# Fitting a minibinder to the strands of curlin

A lone tryptophan sits among the glycine-rich strands of our target, a curlin from Alphaproteobacteria. It shares the binding site with tyrosines, valines and many positively charged arginines. Here we compare variants of a 64-residue minibinder against that surface. All structures and effects come from a structure prediction model, not from measurement, and real binding may differ.

Target sequence: MTKFLTAATLGLVLAGTIATAAAPQADARTRGRYVSVQGSGGHGYRHARSISRQPGAVSAHRNTQFNNGRGMVSDRNGSWGNGSYQGGATHTTNNGTTFGRSTSVVNNGDGSYTGSVTRTRPDGSTGTRTVTRSRN

Starting binder: DDHVLFRFYDDDDVTTIAVLPDGGIIIAENGQPLQAADPNGRVFFYNPDDPLAARMKKRMEELQ

Structure prediction before any mutation:
Amino acid sequence: MTKFLTAATLGLVLAGTIATAAAPQADARTRGRYVSVQGSGGHGYRHARSISRQPGAVSAHRNTQFNNGRGMVSDRNGSWGNGSYQGGATHTTNNGTTFGRSTSVVNNGDGSYTGSVTRTRPDGSTGTRTVTRSRN
Amino acid sequence: DDHVLFRFYDDDDVTTIAVLPDGGIIIAENGQPLQAADPNGRVFFYNPDDPLAARMKKRMEELQ
């Protein structure tokens, strides 16, 4: 019996039974949750999330869909290794608008660190700021 | 004075990156912790249901 629970908790369209041929790699742990709130008159939403953890890394996928067709998918990640951190979040609305932020910190090995933030804005523009600082 | 603190401002938002004296890292936006990494390389998203959530928030407040 394959472990379909994570795939089934993720998908509104891609249920776990469809994903039997696409197993995840063995050293990742994935947990998921699904919530549906439905009211009278057809109002409501569905919310699915999953979190995957492995040594030095975590990722999360979140999908919120309203019955009126509005919604958003969010992907977040973080990793740490080799003296550096990388992480961020990307959000995509149903009409294709994408925005987000990424961050990094690099240990330079001499008592200093380089931090960076990159933003992606809904209009497609990006901005990056980078600063190096030392412990003192 | 053993920590390193970055503040990145964009309009009304601020992203804070704190490198703790033990080598851990906390990432916050507008004072709200979002992610952390401990010195052993474990990475966390902020989750109020996570037993570590109160610890992350307290450490961020101490760096104020």

The tryptophan, Trp80, meets the binder's fourth and fifth strands. The binder's middle strands cover target Tyr85, Arg101 and Val105, while its first strand runs alongside target Arg129 to Arg135. Each candidate is made from, and compared with, the best design so far, which we call the working design.

## 1. Asp10Gly, Pro21Ile and Gly41Glu

Introducing Asp10Gly, Pro21Ile and Gly41Glu into the binder decreases its predicted affinity. Binder Asp10 had formed salt bridges with target Arg119 and Arg121, while the other two positions only grazed curlin. Losing that charge pairing may matter, but the candidate cannot be placed reliably, and no single mutation can be blamed.

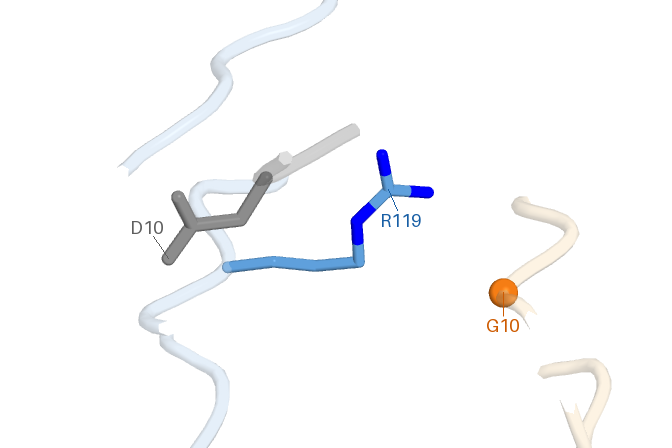
Asp10Gly near target Arg119, with the old binder laid onto the new pose, the old side chain gray, the new residue orange and the target blue. In every panel, a dashed line is a polar contact in that particular model; the discussion ignores those that don't recur across predictions.

## 2. Asp1Gly

Predicted binding by the Asp1Gly variant resembles that of the working design. The binder's first residue brushes target Asn136 as aspartate, and Arg135 too as glycine, so it seems to contribute little either way. The starting binder stays.

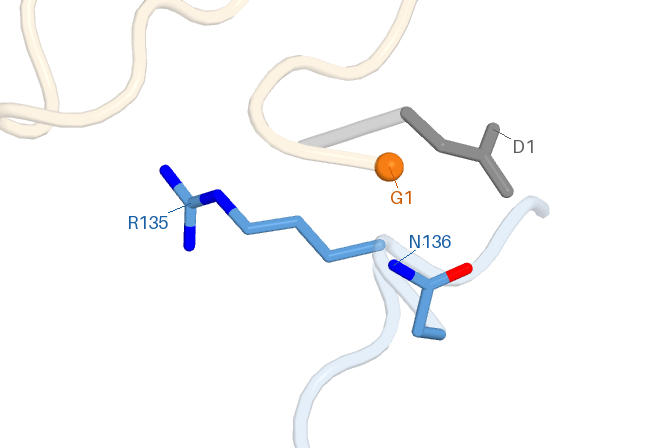
Asp1Gly beside target Arg135 and Asn136.

## 3. Gln35Phe

After Gln35Phe, the predicted affinity is much higher. On the binder's fourth strand, glutamine had hydrogen-bonded to target Tyr85 and the backbone of Asn77. Phenylalanine instead lies against target Val58, Gly78, Ser79, Trp80 and Tyr85. Glycine leaves a low spot on a strand's surface, and covering it with a flat ring among aromatic neighbors probably outweighs the lost hydrogen bonds. This becomes the working design.

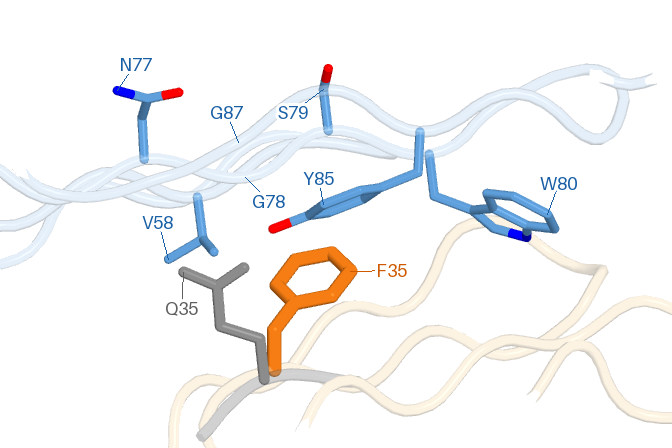
Gln35Phe among target Val58, Asn77, Gly78, Trp80 and Tyr85.

## 4. Ala37Ile

Once Ala37Ile is made, the binder is expected to grip curlin far more loosely than the working design does. Alanine, on the fourth strand, had nestled against target Trp80. Isoleucine may be too bulky for that space, though there is no trustworthy model of the complex to confirm it. The mutation is dropped.

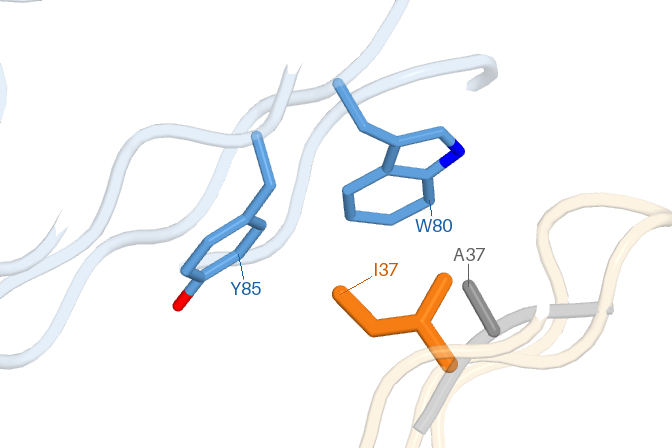
Ala37Ile beside target Trp80 and Tyr85.

## 5. Asp2His, Val4Asp and Asp38Phe

If Asp2His, Val4Asp and Asp38Phe were made, binding would be severely compromised, the model predicts. Binder Asp2 had a backbone hydrogen bond with target Arg135, and binder Asp38 only skimmed Trp80. Binder Val4 had rested against target Tyr113, Arg133 and Arg135, where burying a charge could be costly. That remains a guess, since the mutations come together and the new placement is uncertain. None is kept.

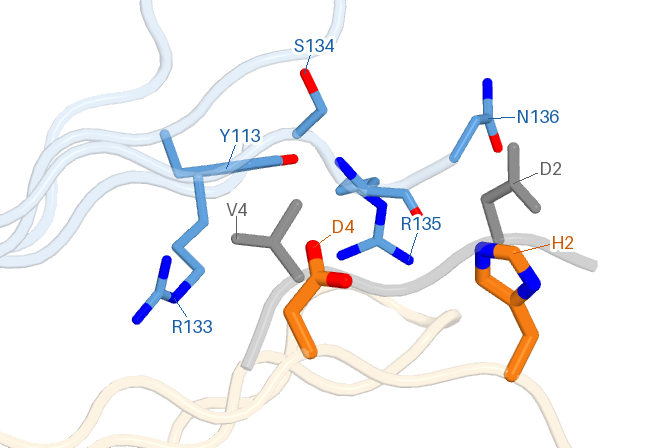
Val4Asp and Asp2His near target Tyr113, Arg133 and Arg135.

## 6. His3Tyr, Ile25Phe and Phe35Ala

Introducing His3Tyr, Ile25Phe and Phe35Ala sharply decreases the computed affinity, and the binder shifts on the target. Its Tyr3 lacks histidine's backbone hydrogen bond to target Asn136, while its Phe25 keeps the old neighbors and adds target Gly83. Binder Ala35 gives up the patch around Trp80 and scarcely reaches target Tyr85. Given candidate 3, that missing ring is a likely contributor. The working design stands.

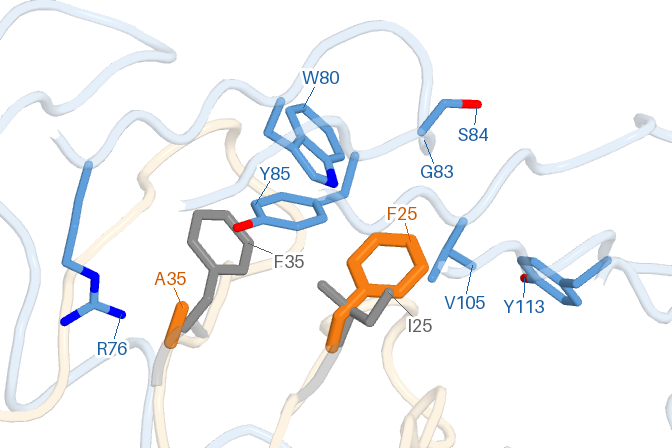
Ile25Phe and Phe35Ala near target Trp80, Gly83, Tyr85 and Val105, with the old binder laid onto the new pose.

## 7. Leu34Thr

Modelled binding by the Leu34Thr variant is about level with that of the working design. Either side chain makes only glancing contact with target Arg76, which may explain why this fourth-strand position accepts a smaller, more polar residue. Leucine stays in the working design.

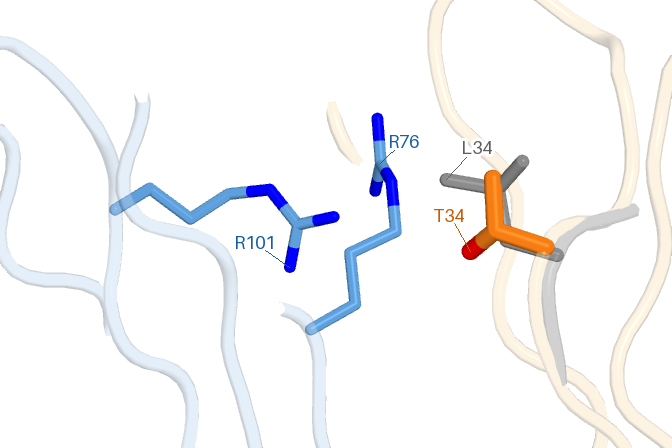
Leu34Thr with target Arg76 and Arg101.

## 8. Leu34Thr, Ala37Val and Asn47Asp

After Leu34Thr, Ala37Val and Asn47Asp, the predicted affinity is higher. Binder Asp47 forms a salt bridge with target Arg49 from a loop where asparagine had no steady partner. Binder Val37 keeps the contact with Trp80 and, being one carbon smaller than isoleucine, apparently fits. Leu34Thr made little difference alone, so the gain probably involves one or both of the others. All three are carried forward.

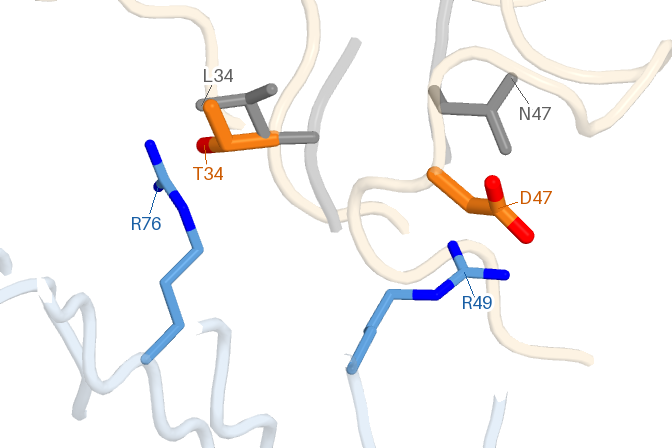
Asn47Asp and Leu34Thr with target Arg49 and Arg76.

## 9. Asp2Thr, Phe8Ile and Glu29Arg

Once Asp2Thr, Phe8Ile and Glu29Arg are made, the binder is predicted to hold curlin much more loosely. Glu29Arg removes a salt bridge with target Arg76 and puts a positive charge beside target Arg101. Binder Ile8 touches the same residues as before but has no flat ring, and binder Thr2 loses the backbone hydrogen bond to target Arg135. Any of these could contribute, and all are discarded.

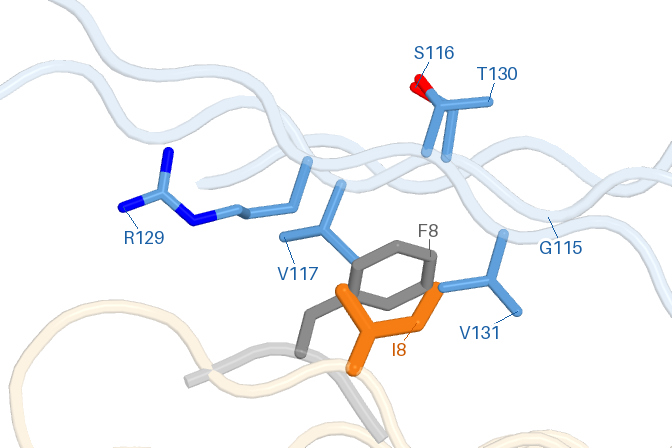
Phe8Ile against target Gly115, Val117, Arg129 and Val131.

## 10. Asp13Thr

If Asp13Thr were made, binding would be expected to stay about the same. Aspartate's salt bridges from the second strand to target Arg101 and Arg119 give way to a hydrogen bond with Arg101. Binder Asp10 and Asp11 pick up those arginines, suggesting that neighboring acids can cover for one another. The mutation is not kept.

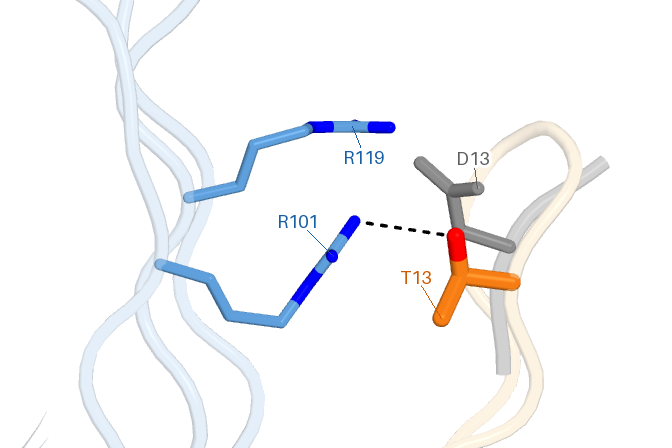
Asp13Thr near target Arg101 and Arg119.

## 11. Ile25His

Introducing Ile25His greatly decreases the modelled affinity. Isoleucine on the third strand had leaned on target Ser84 and Val105. Histidine touches Val105 and Trp80, while binder Phe35 loses its own contact with the tryptophan. A polar ring probably suits this greasy spot poorly and may disturb the packing nearby. Isoleucine stays.

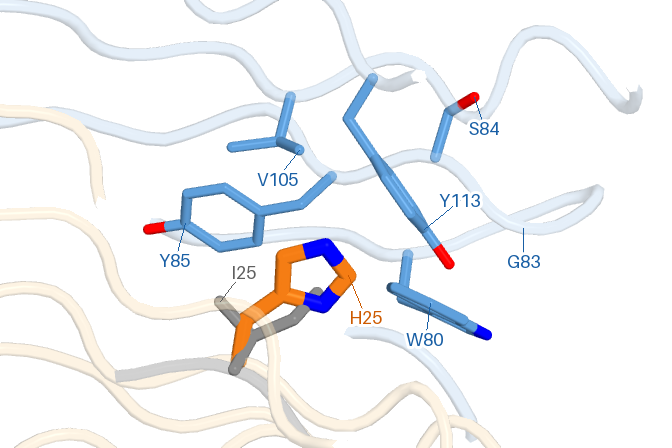
Ile25His among target Trp80, Ser84, Tyr85 and Val105.

## 12. Ile17His

Predicted binding by the Ile17His variant trails that of the working design. On the second strand, isoleucine had covered target Thr103 and Val105. Histidine keeps Val105 and hydrogen-bonds to the backbone of target Ser104, but that bond apparently does not repay the lost nonpolar contact. The candidate is set aside.

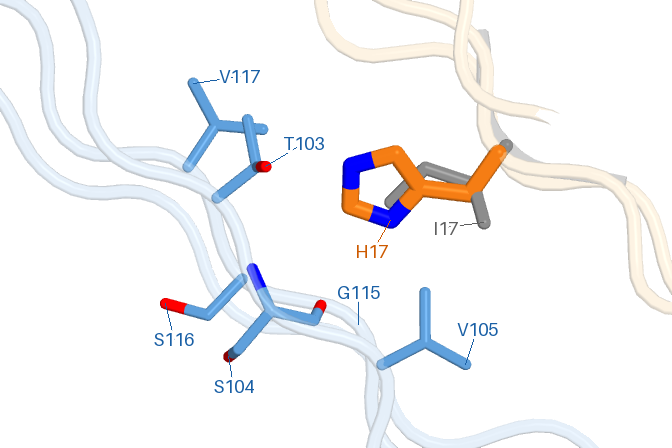
Ile17His beside target Thr103, Ser104 and Val105.

## 13. Phe45Leu

After Phe45Leu, the computed affinity is higher. On the fifth strand, leucine retains phenylalanine's contacts with target Val58, Ala60 and Arg76 but lets go of target Ser59 and Asn77. Binder Asp47 also gains a salt bridge with target Arg62. The smaller side chain may let this edge settle more comfortably, and it joins the working design.

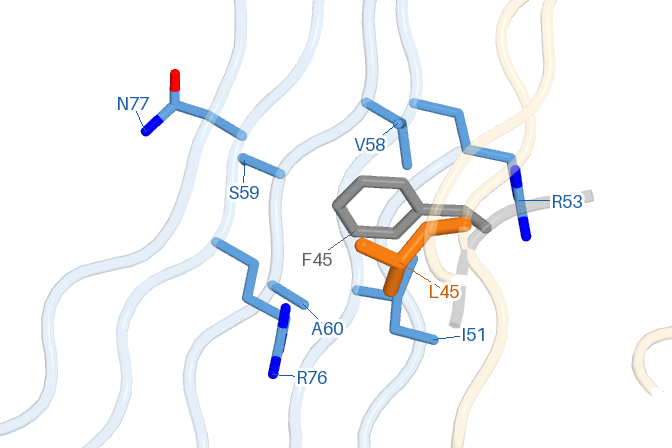
Phe45Leu near target Val58, Ser59, Ala60, Arg76 and Asn77.

## 14. Phe8Gln

Once Phe8Gln is made, the binder's predicted grip is far looser. The first-strand ring had spread across target Gly115, Val117, Arg129, Thr130 and Val131, of which glutamine reaches only Val117 and Arg129. A glycine flanked by valines seems to call for a broad nonpolar face, which isoleucine in candidate 9 also lacks. Phenylalanine remains.

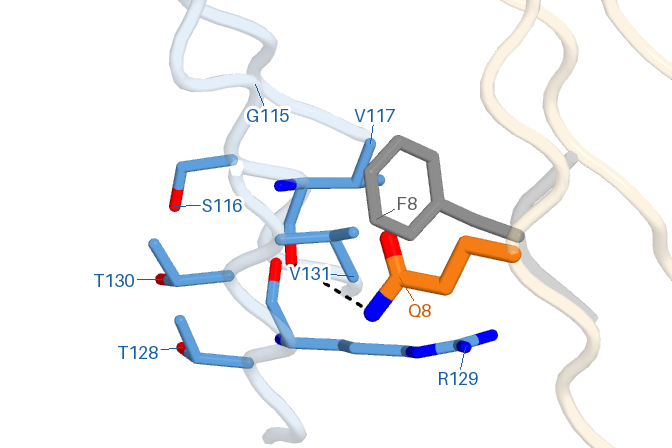
Phe8Gln against target Gly115, Val117, Arg129 and Val131.

## 15. Phe6Asn

If Phe6Asn were made, predicted binding would be badly compromised. This first-strand phenylalanine had lain across target Tyr113, Thr114, Gly115, Val131 and Arg133. Small, polar asparagine is unlikely to replace so much packing, although the model finds no dependable arrangement to inspect. The working design is unchanged.

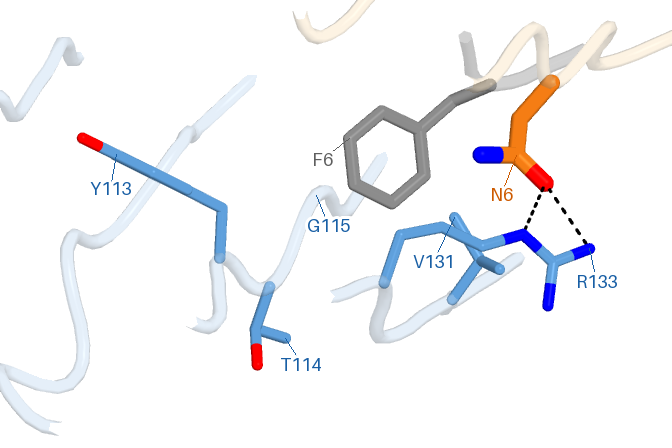
Phe6Asn near target Tyr113, Gly115, Val131 and Arg133.

## 16. Leu45Tyr

Introducing Leu45Tyr decreases the binder's expected affinity. Tyrosine keeps leucine's neighbors and adds hydrogen bonds to the backbone of target Arg76 and Asn77, but binder Asp47 loses its bridge to target Arg62. Both aromatic residues tried here rank below leucine, suggesting that a compact fit matters more than extra contacts. Leucine is retained.

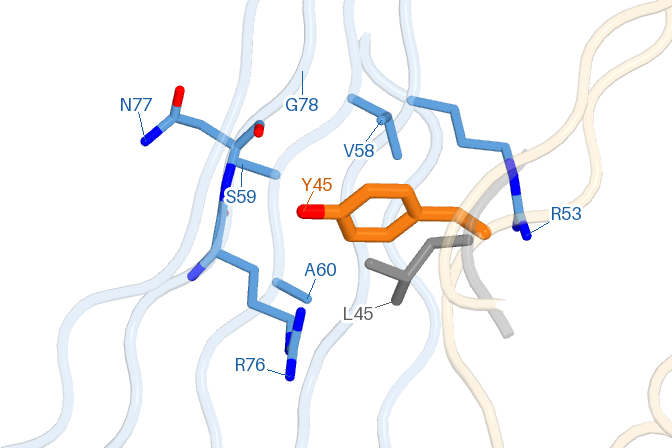
Leu45Tyr beside target Val58, Ala60, Arg76 and Asn77.

## 17. Tyr46Leu

Predicted binding by the Tyr46Leu variant surpasses that of the working design. The fifth-strand tyrosine had no lasting contact with curlin. With leucine there, target Arg76 makes backbone hydrogen bonds with binder Leu46 and Thr34, and switches its salt bridge from binder Glu29 to Asp47. The benefit therefore looks indirect, perhaps a local adjustment around the arginine. The mutation is carried forward.

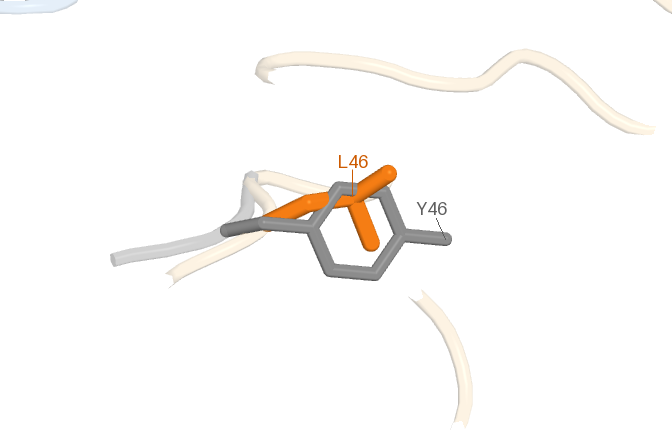
Tyr46Leu, with no target residue close enough to be drawn.

## 18. His3Tyr

After His3Tyr, the modelled affinity is about the same. Histidine in this binder loop lightly touches target Arg135 and Asn136, and tyrosine only grazes Arg135. The position seems peripheral, which also points to the other mutations as the source of candidate 6's decline. Histidine stays.

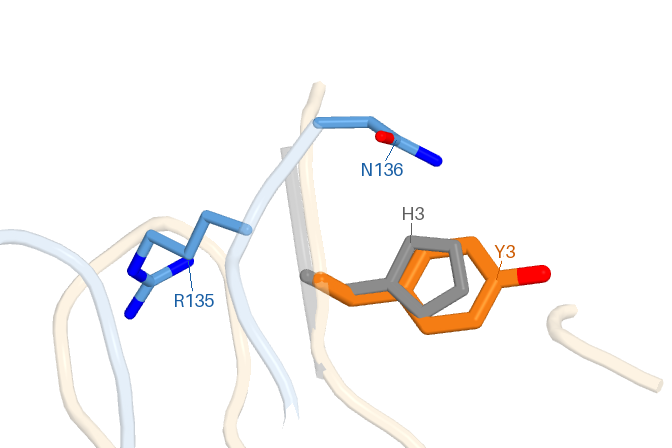
His3Tyr near target Arg135 and Asn136.

## 19. Asp47Arg

Once Asp47Arg is made, the binder is predicted to grip about as tightly as the working design does. Salt bridges with target Arg49 and Arg76 disappear, and the new positive charge sits close to that same Arg49. The contacts do not explain this tolerance, which cautions against crediting Asn47Asp for candidate 8. The mutation is not adopted.

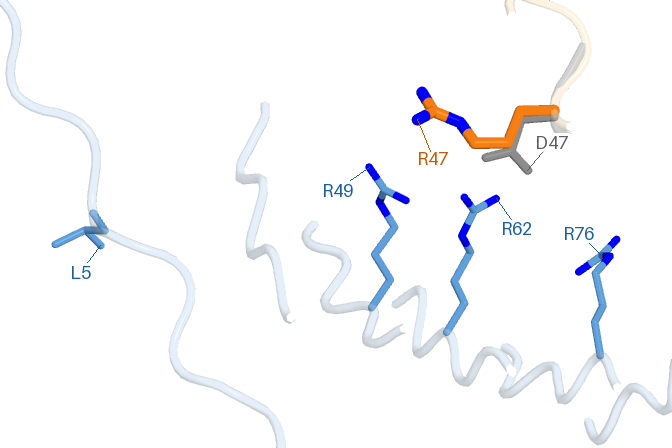
Asp47Arg with target Arg49, Arg62 and Arg76.

## What this curlin wants from a binder

The best design overall is candidate 17, which carries Leu34Thr, Gln35Phe, Ala37Val, Phe45Leu, Tyr46Leu and Asn47Asp. Its predicted binding is far better than the starting binder's, and its interface is modelled with confidence.

Final binder: DDHVLFRFYDDDDVTTIAVLPDGGIIIAENGQPTFAVDPNGRVFLLDPDDPLAARMKKRMEELQ

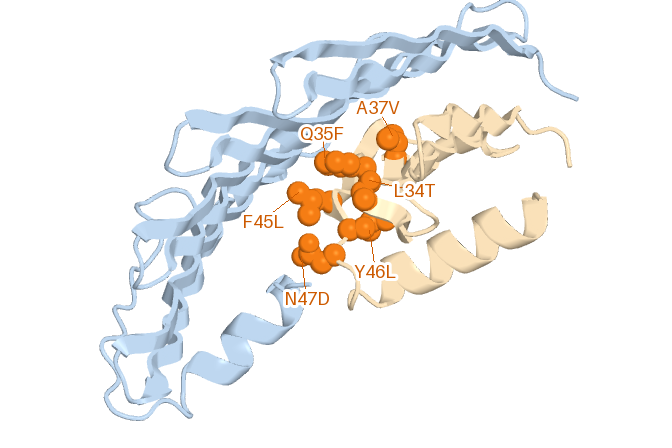
The whole final complex, with the target pale blue, the binder pale orange and side chains that differ from the start as orange spheres.

Above all, the predictions favor flat, nonpolar rings over the target's strand glycines: binder Phe6 and Phe8 around target Gly115, and binder Phe35 by target Gly78 and Tyr85. They also favor isoleucine over histidine at binder positions 17 and 25, both against target Val105.

Elsewhere, modest size is preferred. Binder position 37 accommodates alanine or valine beside Trp80, but apparently not isoleucine. Leucine outranks the aromatic residues tried at binder positions 45 and 46, near target Arg76.

Acidic binder residues at 10, 11, 13 and 29 complement target Arg101, Arg119 and Arg121, but no individual salt bridge is shown to be essential. Binder positions 1, 3, 13, 34 and 47 each tolerate the single mutation tried there. The predictions argue mainly against putting polar side chains into the nonpolar patches, even when they add a hydrogen bond, and against adding bulk where a compact residue already fits.